Scientist: The target is an Rrf2 family transcriptional regulator from the Parcubacteria group: MRFSSKTEYGMRAMVELAKRYGNGLTSLADIARREKISQPYLERLVAKLREDGLVEGTKGVKGGYRLTKKPASISLFEIIEALEGPIVIFHCLADNTKIVCTHRSCLTKKVWFKIQDEIVSVLRTTKLSDIV

The starting minibinder is: GDEEQRRRAAELRARIREFRRALRRRKNGGSHNDVLRAFFRLMRVVFEIRDAFFSDDFDFLFRRRRAQ

Here is the predicted structure of the unmutated complex.
């Protein structure tokens, strides 16, 4: 399965909301049309973003959505976690639980810790405003 | 094994460099679509690594082999 449908369309929706930040509400119908995705699918993505507090809004004829804070205050890490769930998949490497990670090679642990650190660093240090 | 892990780490670093380059270009008038494209390439690698962490190859490395 392509990972990218949730990430891609959710991210494109966030960019559209950022472009209009401070200029009122943005219609999901307009976003769905512009990004060429089904509105019901976009509603599910926005619901995830709203549940995590990144987006707020109202439904209805005059309804719409907006970011809850300025794009410069929203990291890509927050967006991806809202859409895909926890990115930190190496909890066994950062936690003392052994159930998930039974490999004892020091090299293997170092490689995965380094990979996780690089991913998290890039996502946390890049803000939505850096893309818009 | 170790070679596969190094290959995945190298690919990740290449996608990070590509993404950072696109971000710098964005500040200089580059297209936000180019930034998004680089970002999605990066995230594809990130999720491939996460899936490999739970795949049979990585399950094999992170589960007790002697218990079989």
């Amino acid at each position: 399965m392509r990972f990218s449908s949730k990430t891609e369309y959710g991210m494109r929706a966030m960019v559209e909301l950022a472009k209009r930040y401070g200029n009122g509400l943005t219609s999901l119908a307009d976003i769905a049309r512009r990004e060429k995705i089904s509105q019901p699918y976009l509603e599910r993505l926005v619901a995830k973003l709203r549940e995590d507090g990144l987006v707020e809004g109202t439904k209805g004829v005059k309804g719409g959505y907006r970011l809850t804070k300025k794009p410069a205050s929203i990291s890509l890490f927050e967006i991806i976690e809202a859409l895909e769930g926890p990115i930190v998949i190496f909890h066994c490497l950062a936690d003392n639980t052994k159930i998930v990670c039974t490999h004892r090679s020091c090299l293997t642990k170092k490689v995965w810790f380094k990979i996780q650190d690089e991913i998290v660093s890039v996502l946390r240090t890049t803000k939505l405003s850096d893309i818009v | 094994g170790d070679e596969e892990q190094r290959r995945r780490a190298a690919e990740l670093r290449a996608r990070i460099r590509e993404f950072r380059r696109a971000l710098r270009r964005r500040k200089n008038g580059g297209s936000h679509n180019d930034v998004l494209r680089a970002f999605f390439r990066l995230m594809r690698v990130v999720f491939e690594i996460r899936d490999a962490f739970f795949s049979d190859d990585f399950d094999f490395l992170f589960r007790r082999r002697r218990a079989q």

All structures and binding outcomes here are computed predictions, not measurements.

What does Ile16Thr + Phe62Ala do to the binder?

Colleague: It ranks about level with the start, which remains the reference. In helix 1, Ile16 rests against the target's Glu118, whereas threonine only grazes its Ile119 and Val122. Position 62, in helix 2, has no lasting contact either way.

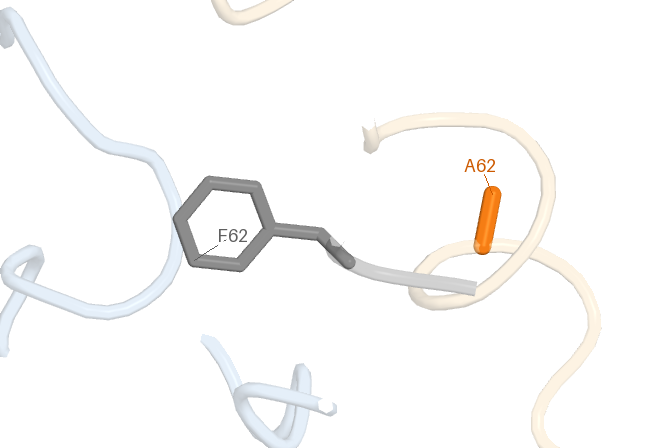
Phe62Ala with the old binder overlaid on the new pose, old side chain gray and new orange; target residues, otherwise blue, are too distant to appear. Throughout, dashed lines are the polar contacts of just the one model drawn; some don't hold up in repeat predictions, and the text doesn't count them.

Scientist: What about Phe53Trp + Arg64Thr, both in helix 2?

Colleague: The ranking hardly moves. Phe53 lies against the target's Ile89 and Phe90, and the larger tryptophan keeps only Phe90. Thr64 brushes target Val100, where arginine had no regular partner.

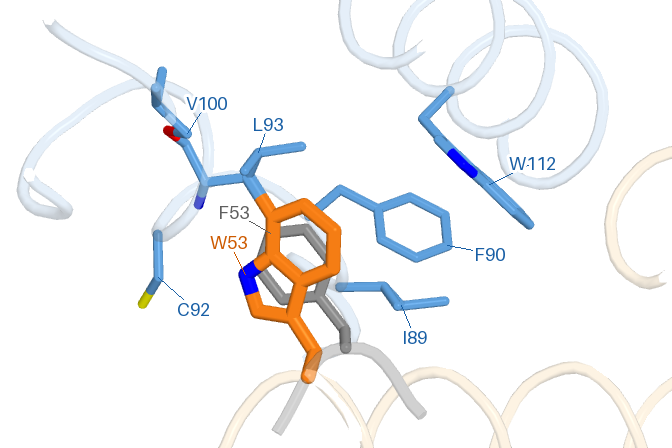
Phe53Trp near target Ile89, Phe90 and Trp112.

Scientist: And Arg50Asn + Phe53Tyr?

Colleague: It ranks about the same. Both positions let go of target Ile89, position 53 also leaves target Phe90, and the binder shifts. That suggests these contacts are dispensable, though a new one between binder Phe62 and target Ile87 may compensate.

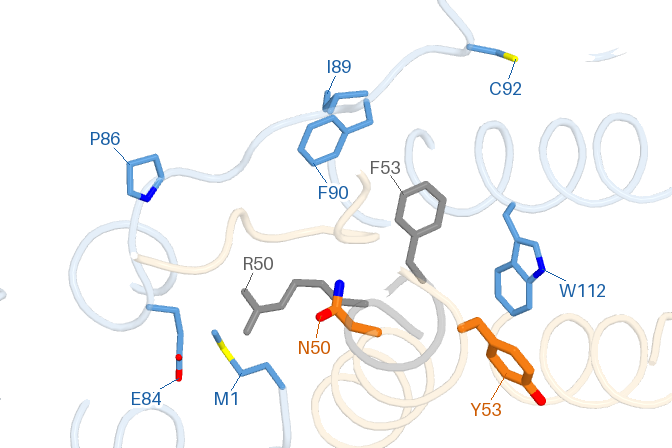
Arg50Asn + Phe53Tyr with target Glu84, Ile89 and Phe90.

Scientist: How does Arg44Ala + Phe54Ala fare?

Colleague: It stays level with the reference. Ala44 still meets target Phe3, so that contact seems not to need a long, charged side chain. Ala54 gives up the ring's contact with target Ile89.

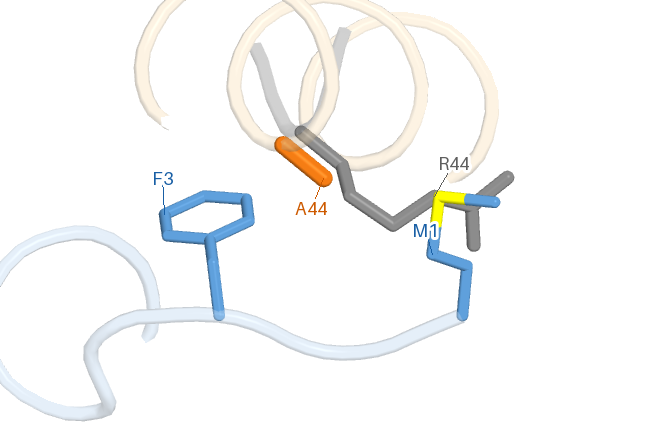
Arg44Ala beside target Met1 and Phe3.

Scientist: What about the pairing Arg44Ala + Phe62Ala?

Colleague: There is no real change in rank. Position 44 trades the target's Phe3 for its Met1, and position 62 still has no settled partner.

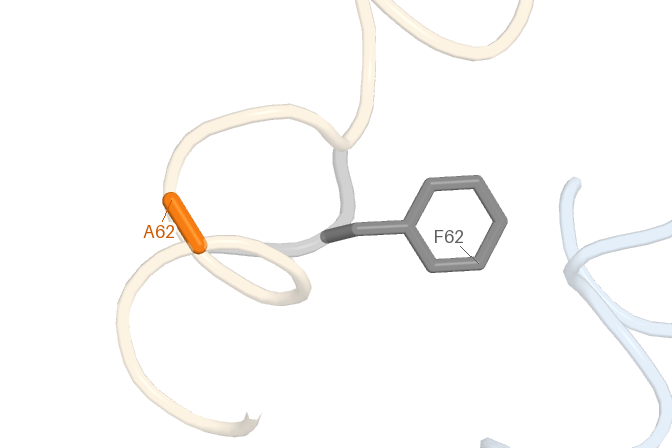
Phe62Ala, with the old binder overlaid on the new pose and no target residue near enough to draw.

Scientist: What comes of Asp2Glu + Phe39Tyr?

Colleague: The design roughly ties. In helix 2, Phe39 sits among the target's nonpolar Met11, Leu76, Ile80 and Leu123. The more polar tyrosine keeps only Met11 and Leu76, with no evident penalty. Either acid at position 2 merely skims target Leu107.

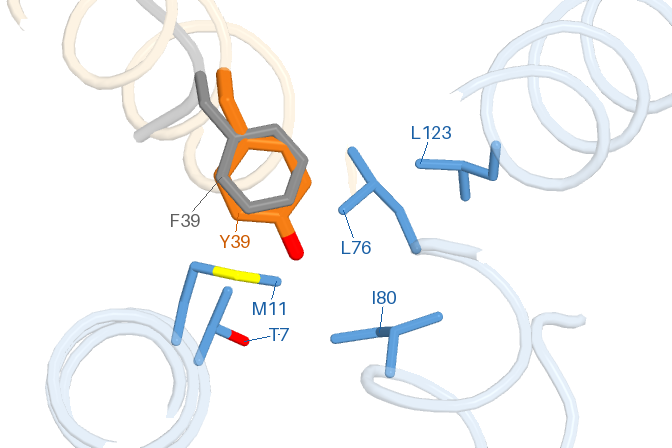
Phe39Tyr among target Met11, Leu76, Ile80 and Leu123.

Scientist: And Leu23Phe + His32Val?

Colleague: That ranks lower. Phe23 adds target Ile131 to leucine's partners, Thr126 and Asp130, and Val32 settles against target Ile131 and Val132, where histidine made little contact. But the binder moves, and its Phe19 loses target Leu76 and Thr126. Crowding near the target's C-terminus is plausible, though neither mutation is isolated.

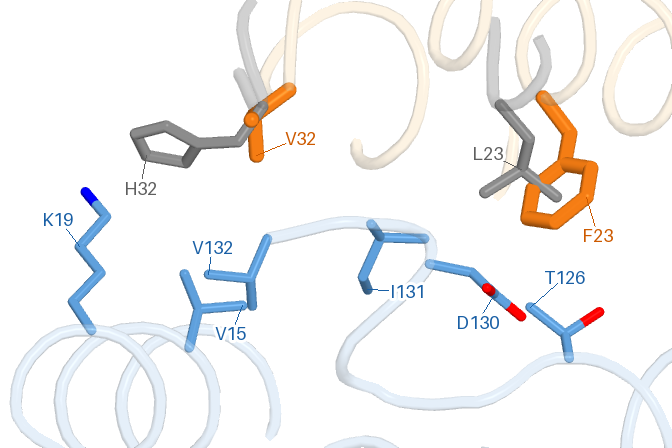
Leu23Phe + His32Val with target Thr126, Asp130, Ile131 and Val132.

Scientist: How about Leu23Ile + Arg64Phe?

Colleague: It ranks alongside the reference, which is still the start. Ile23 keeps target Asp130 but loses Thr126, so a leucine-sized side chain appears acceptable. Phe64, like arginine, finds no consistent contact.

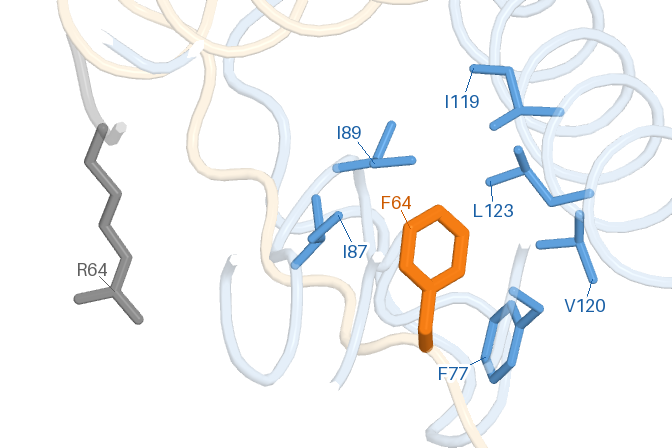
Arg64Phe, with the old binder overlaid on the new pose and target Phe77, Ile87 and Ile89 among the residues drawn.

Scientist: What happens with His32Tyr + Phe53Ala?

Colleague: It ranks higher and becomes the reference. Early in helix 2, histidine only grazed the target's Lys19 and Ile131. Tyrosine lies against both, reaches target Val15 and hydrogen-bonds to Lys19. Ala53 largely abandons target Ile89 and Phe90. Either tyrosine's reach or the reduced bulk at 53 could be helping.

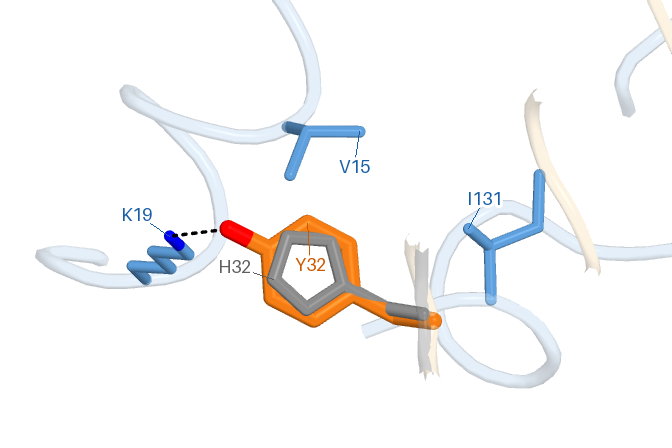
His32Tyr with target Val15, Lys19 and Ile131.

Scientist: From there, what does Leu23Trp + Arg44Met do?

Colleague: It ranks far lower. Met44 keeps target Phe3, but Trp23 loses target Thr126. The binder's Phe19 also leaves target Leu76, its Arg26 loses a hydrogen bond to the backbone of target Ile131, and its Arg13 loses a salt bridge to target Glu118. Both designs with a ring at 23 drop, so I suspect excess bulk there.

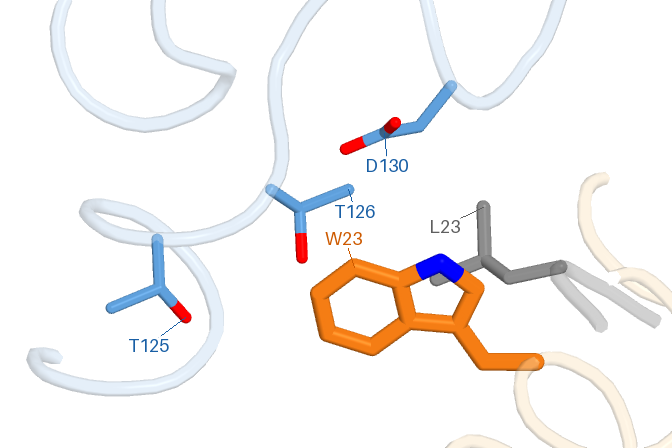
Leu23Trp beside target Thr125, Thr126 and Asp130.

Scientist: And Tyr32Lys + Phe40Tyr?

Colleague: The rank is essentially unchanged. Lys32 keeps target Ile131 but loses the hydrogen bond and brings a positive charge near target Lys19. Tyr40 retains the target's Thr7, Glu8 and Met11 while losing Phe3. The contacts don't clearly explain why this costs so little.

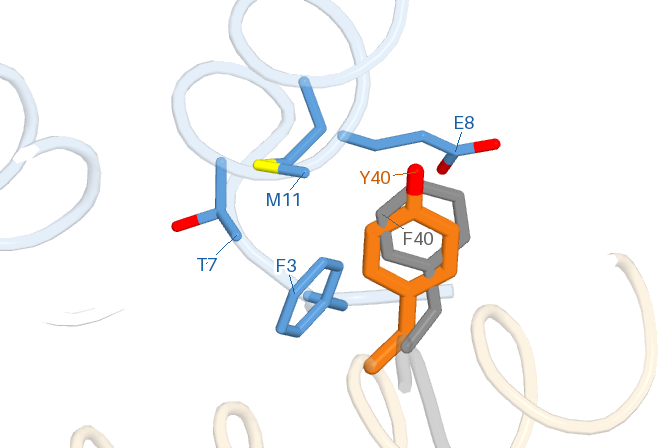
Phe40Tyr with target Phe3, Thr7, Glu8 and Met11.

Scientist: Where does Ala9Leu + Tyr32Val land?

Colleague: Higher, and both mutations carry into the new reference. In helix 1, alanine reached only target Ile115, while leucine spans Val111, Lys114 and Ile115 along that target helix. Val32 loses target Lys19 and just brushes Val15 and Ile131. Better nonpolar coverage by Leu9 is the likelier explanation, although it never changes alone.

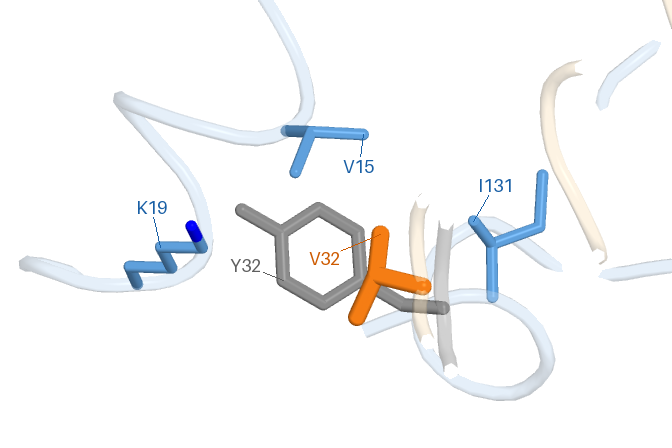
Tyr32Val near target Val15, Lys19 and Ile131.

Scientist: What about Asn33Glu + Asp56Glu in helix 2?

Colleague: It holds about the same rank. Asn33's hydrogen bond to target Arg12 becomes a salt bridge, perhaps offset by the cost of stripping water from the charges. Position 56 stays at the fringe of target Trp112.

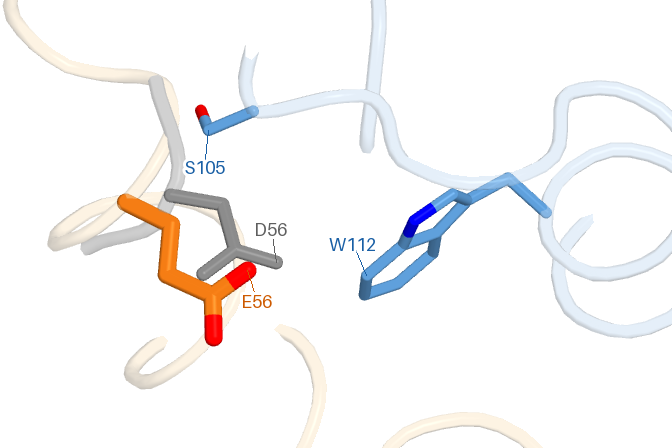
Asp56Glu near target Ser105 and Trp112.

Scientist: And Asp2Phe + Arg6Val, at the start of helix 1?

Colleague: Neither clearly higher nor lower. Phe2 exchanges a hydrogen bond to target Thr108 for nonpolar contact with the target's Leu107 and Val111, possibly an even trade. Position 6 stays marginal.

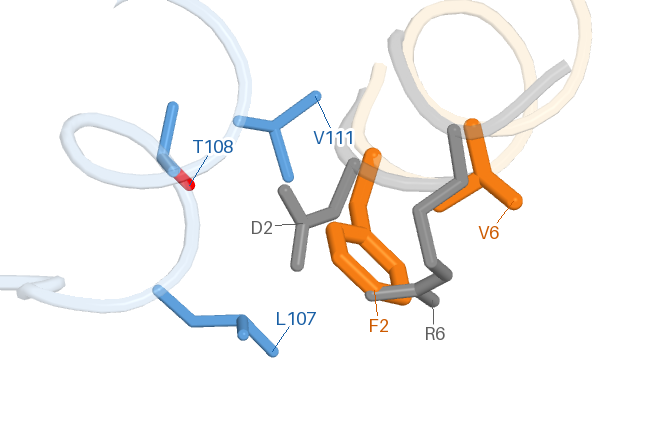
Asp2Phe + Arg6Val with target Leu107, Thr108 and Val111.

Scientist: How does Val35Ala + Phe60Asp compare?

Colleague: It ranks much like the reference. Ala35 retreats from target Ile131, and Asp60 loses the ring's contact with target Thr102. New contacts elsewhere, including binder Leu36 against target Val15, may make up for that.

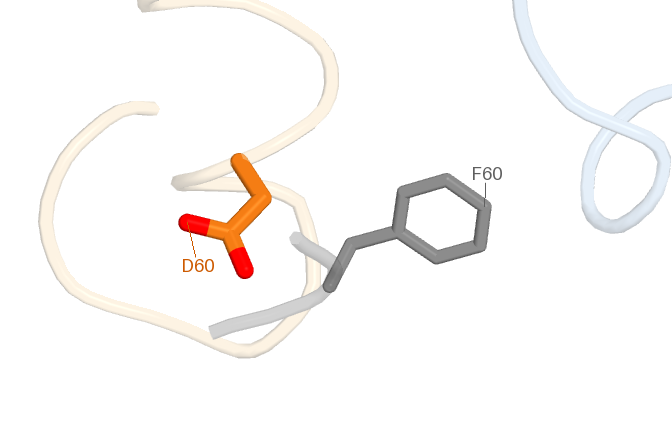
Phe60Asp, with the old binder overlaid on the new pose and no target residue within drawing range.

Scientist: What follows from Leu12Lys + Ile16Phe?

Colleague: The design ranks lower. Leu12 lay across the target's Ile115 and Ile119; lysine gains a salt bridge to its Glu118 but loses Ile119. Phe16 keeps target Val122 and leaves Glu118, and the binder repositions. Charge or bulk may disturb the fit between these helices, but their effects can't be separated.

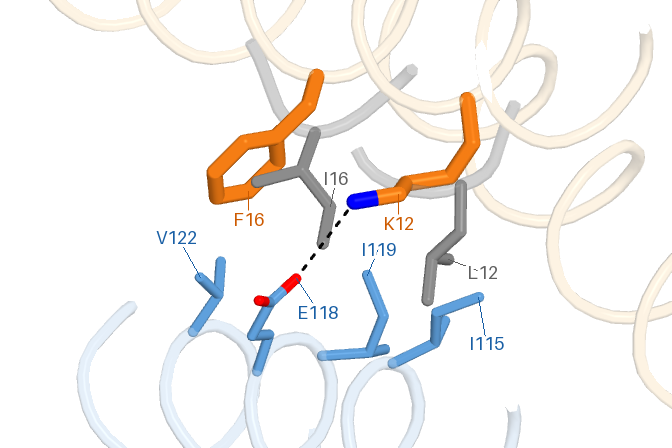
Leu12Lys + Ile16Phe with target Ile115, Glu118, Ile119 and Val122.

Scientist: And Arg26Glu + Arg44Gly?

Colleague: That one ranks far lower. Arg26, late in helix 1, hydrogen-bonds to the backbone of target Ile131 and Val132. Glutamate cannot donate such bonds and may be repelled by target Asp130. Gly44 nearly loses target Phe3, and the binder shifts. Alanine's acceptance at 44 points toward Arg26, though glycine could also loosen helix 2.

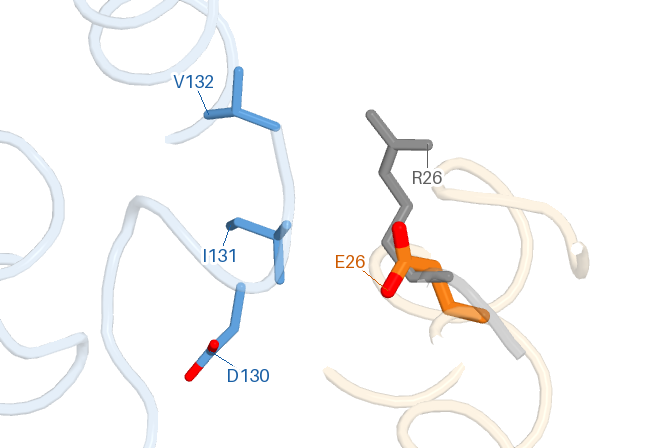
Arg26Glu beside target Asp130, Ile131 and Val132.

Scientist: What does Met43Gln + Arg64Lys give?

Colleague: A lower rank. From the middle of helix 2, Met43 reaches the target's Phe3, Thr7, Ile80 and Leu123, while glutamine keeps only Thr7. Position 64 stays unengaged, so the likely cause is a polar amide in a mostly hydrophobic pocket.

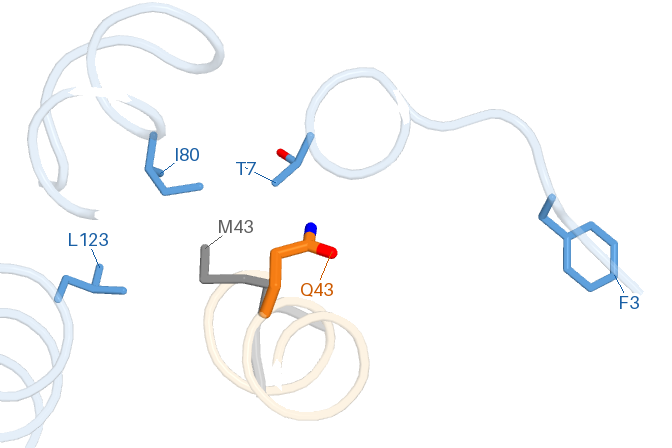
Met43Gln among target Phe3, Thr7, Ile80 and Leu123.

Scientist: How about Asn33Asp + Phe47Ile?

Colleague: It comes out about even, and the reference stands. Asp33 forms a salt bridge with target Arg12, again without evident advantage over asparagine. Ile47 keeps target Glu84 but loses the ring's contact with Phe3.

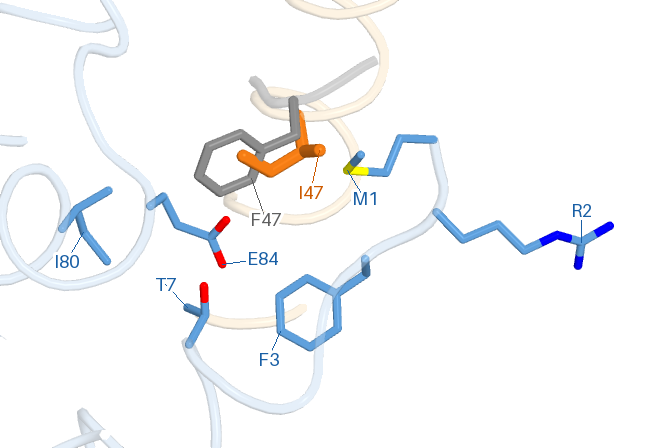
Phe47Ile with target Phe3, Ile80 and Glu84.

Scientist: Which design is best overall?

Colleague: The one carrying Ala9Leu + His32Val + Phe53Ala relative to the start. It ranks far higher than the start, and its interface is predicted with confidence. Its sequence is: GDEEQRRRLAELRARIREFRRALRRRKNGGSVNDVLRAFFRLMRVVFEIRDAAFSDDFDFLFRRRRAQ

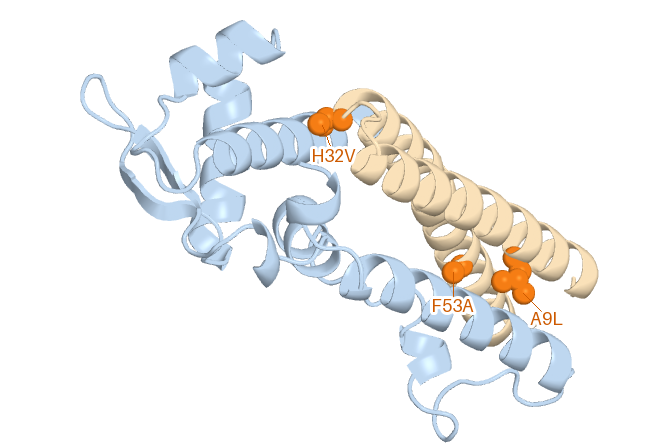
The whole final complex, target pale blue and binder pale orange, with side chains that differ from the start as orange spheres.

Scientist: So what does this target want from a binder?

Colleague: The predictions favor a nonpolar face on binder helix 1, with Leu9, Leu12, Ile16 and Phe19 following the target from Val111 to Thr126. Beyond these, they favor a leucine-sized side chain at binder position 23, and Arg26 donating hydrogen bonds to the target's C-terminal backbone.

On helix 2, they favor aromatic rings at 39 and 40 and methionine at 43, covering the target's Phe3, Met11, Leu76, Ile80 and Leu123. Valine at 32 and alanine at 53 suffice, and the binder's tail tolerates varied chemistry.

Designs with a ring at 23, glutamine at 43, Leu12Lys + Ile16Phe or Arg26Glu + Arg44Gly are disfavored, and a salt bridge to target Arg12 brings no predicted gain. Because the mutations come in pairs, each single-position preference remains an inference.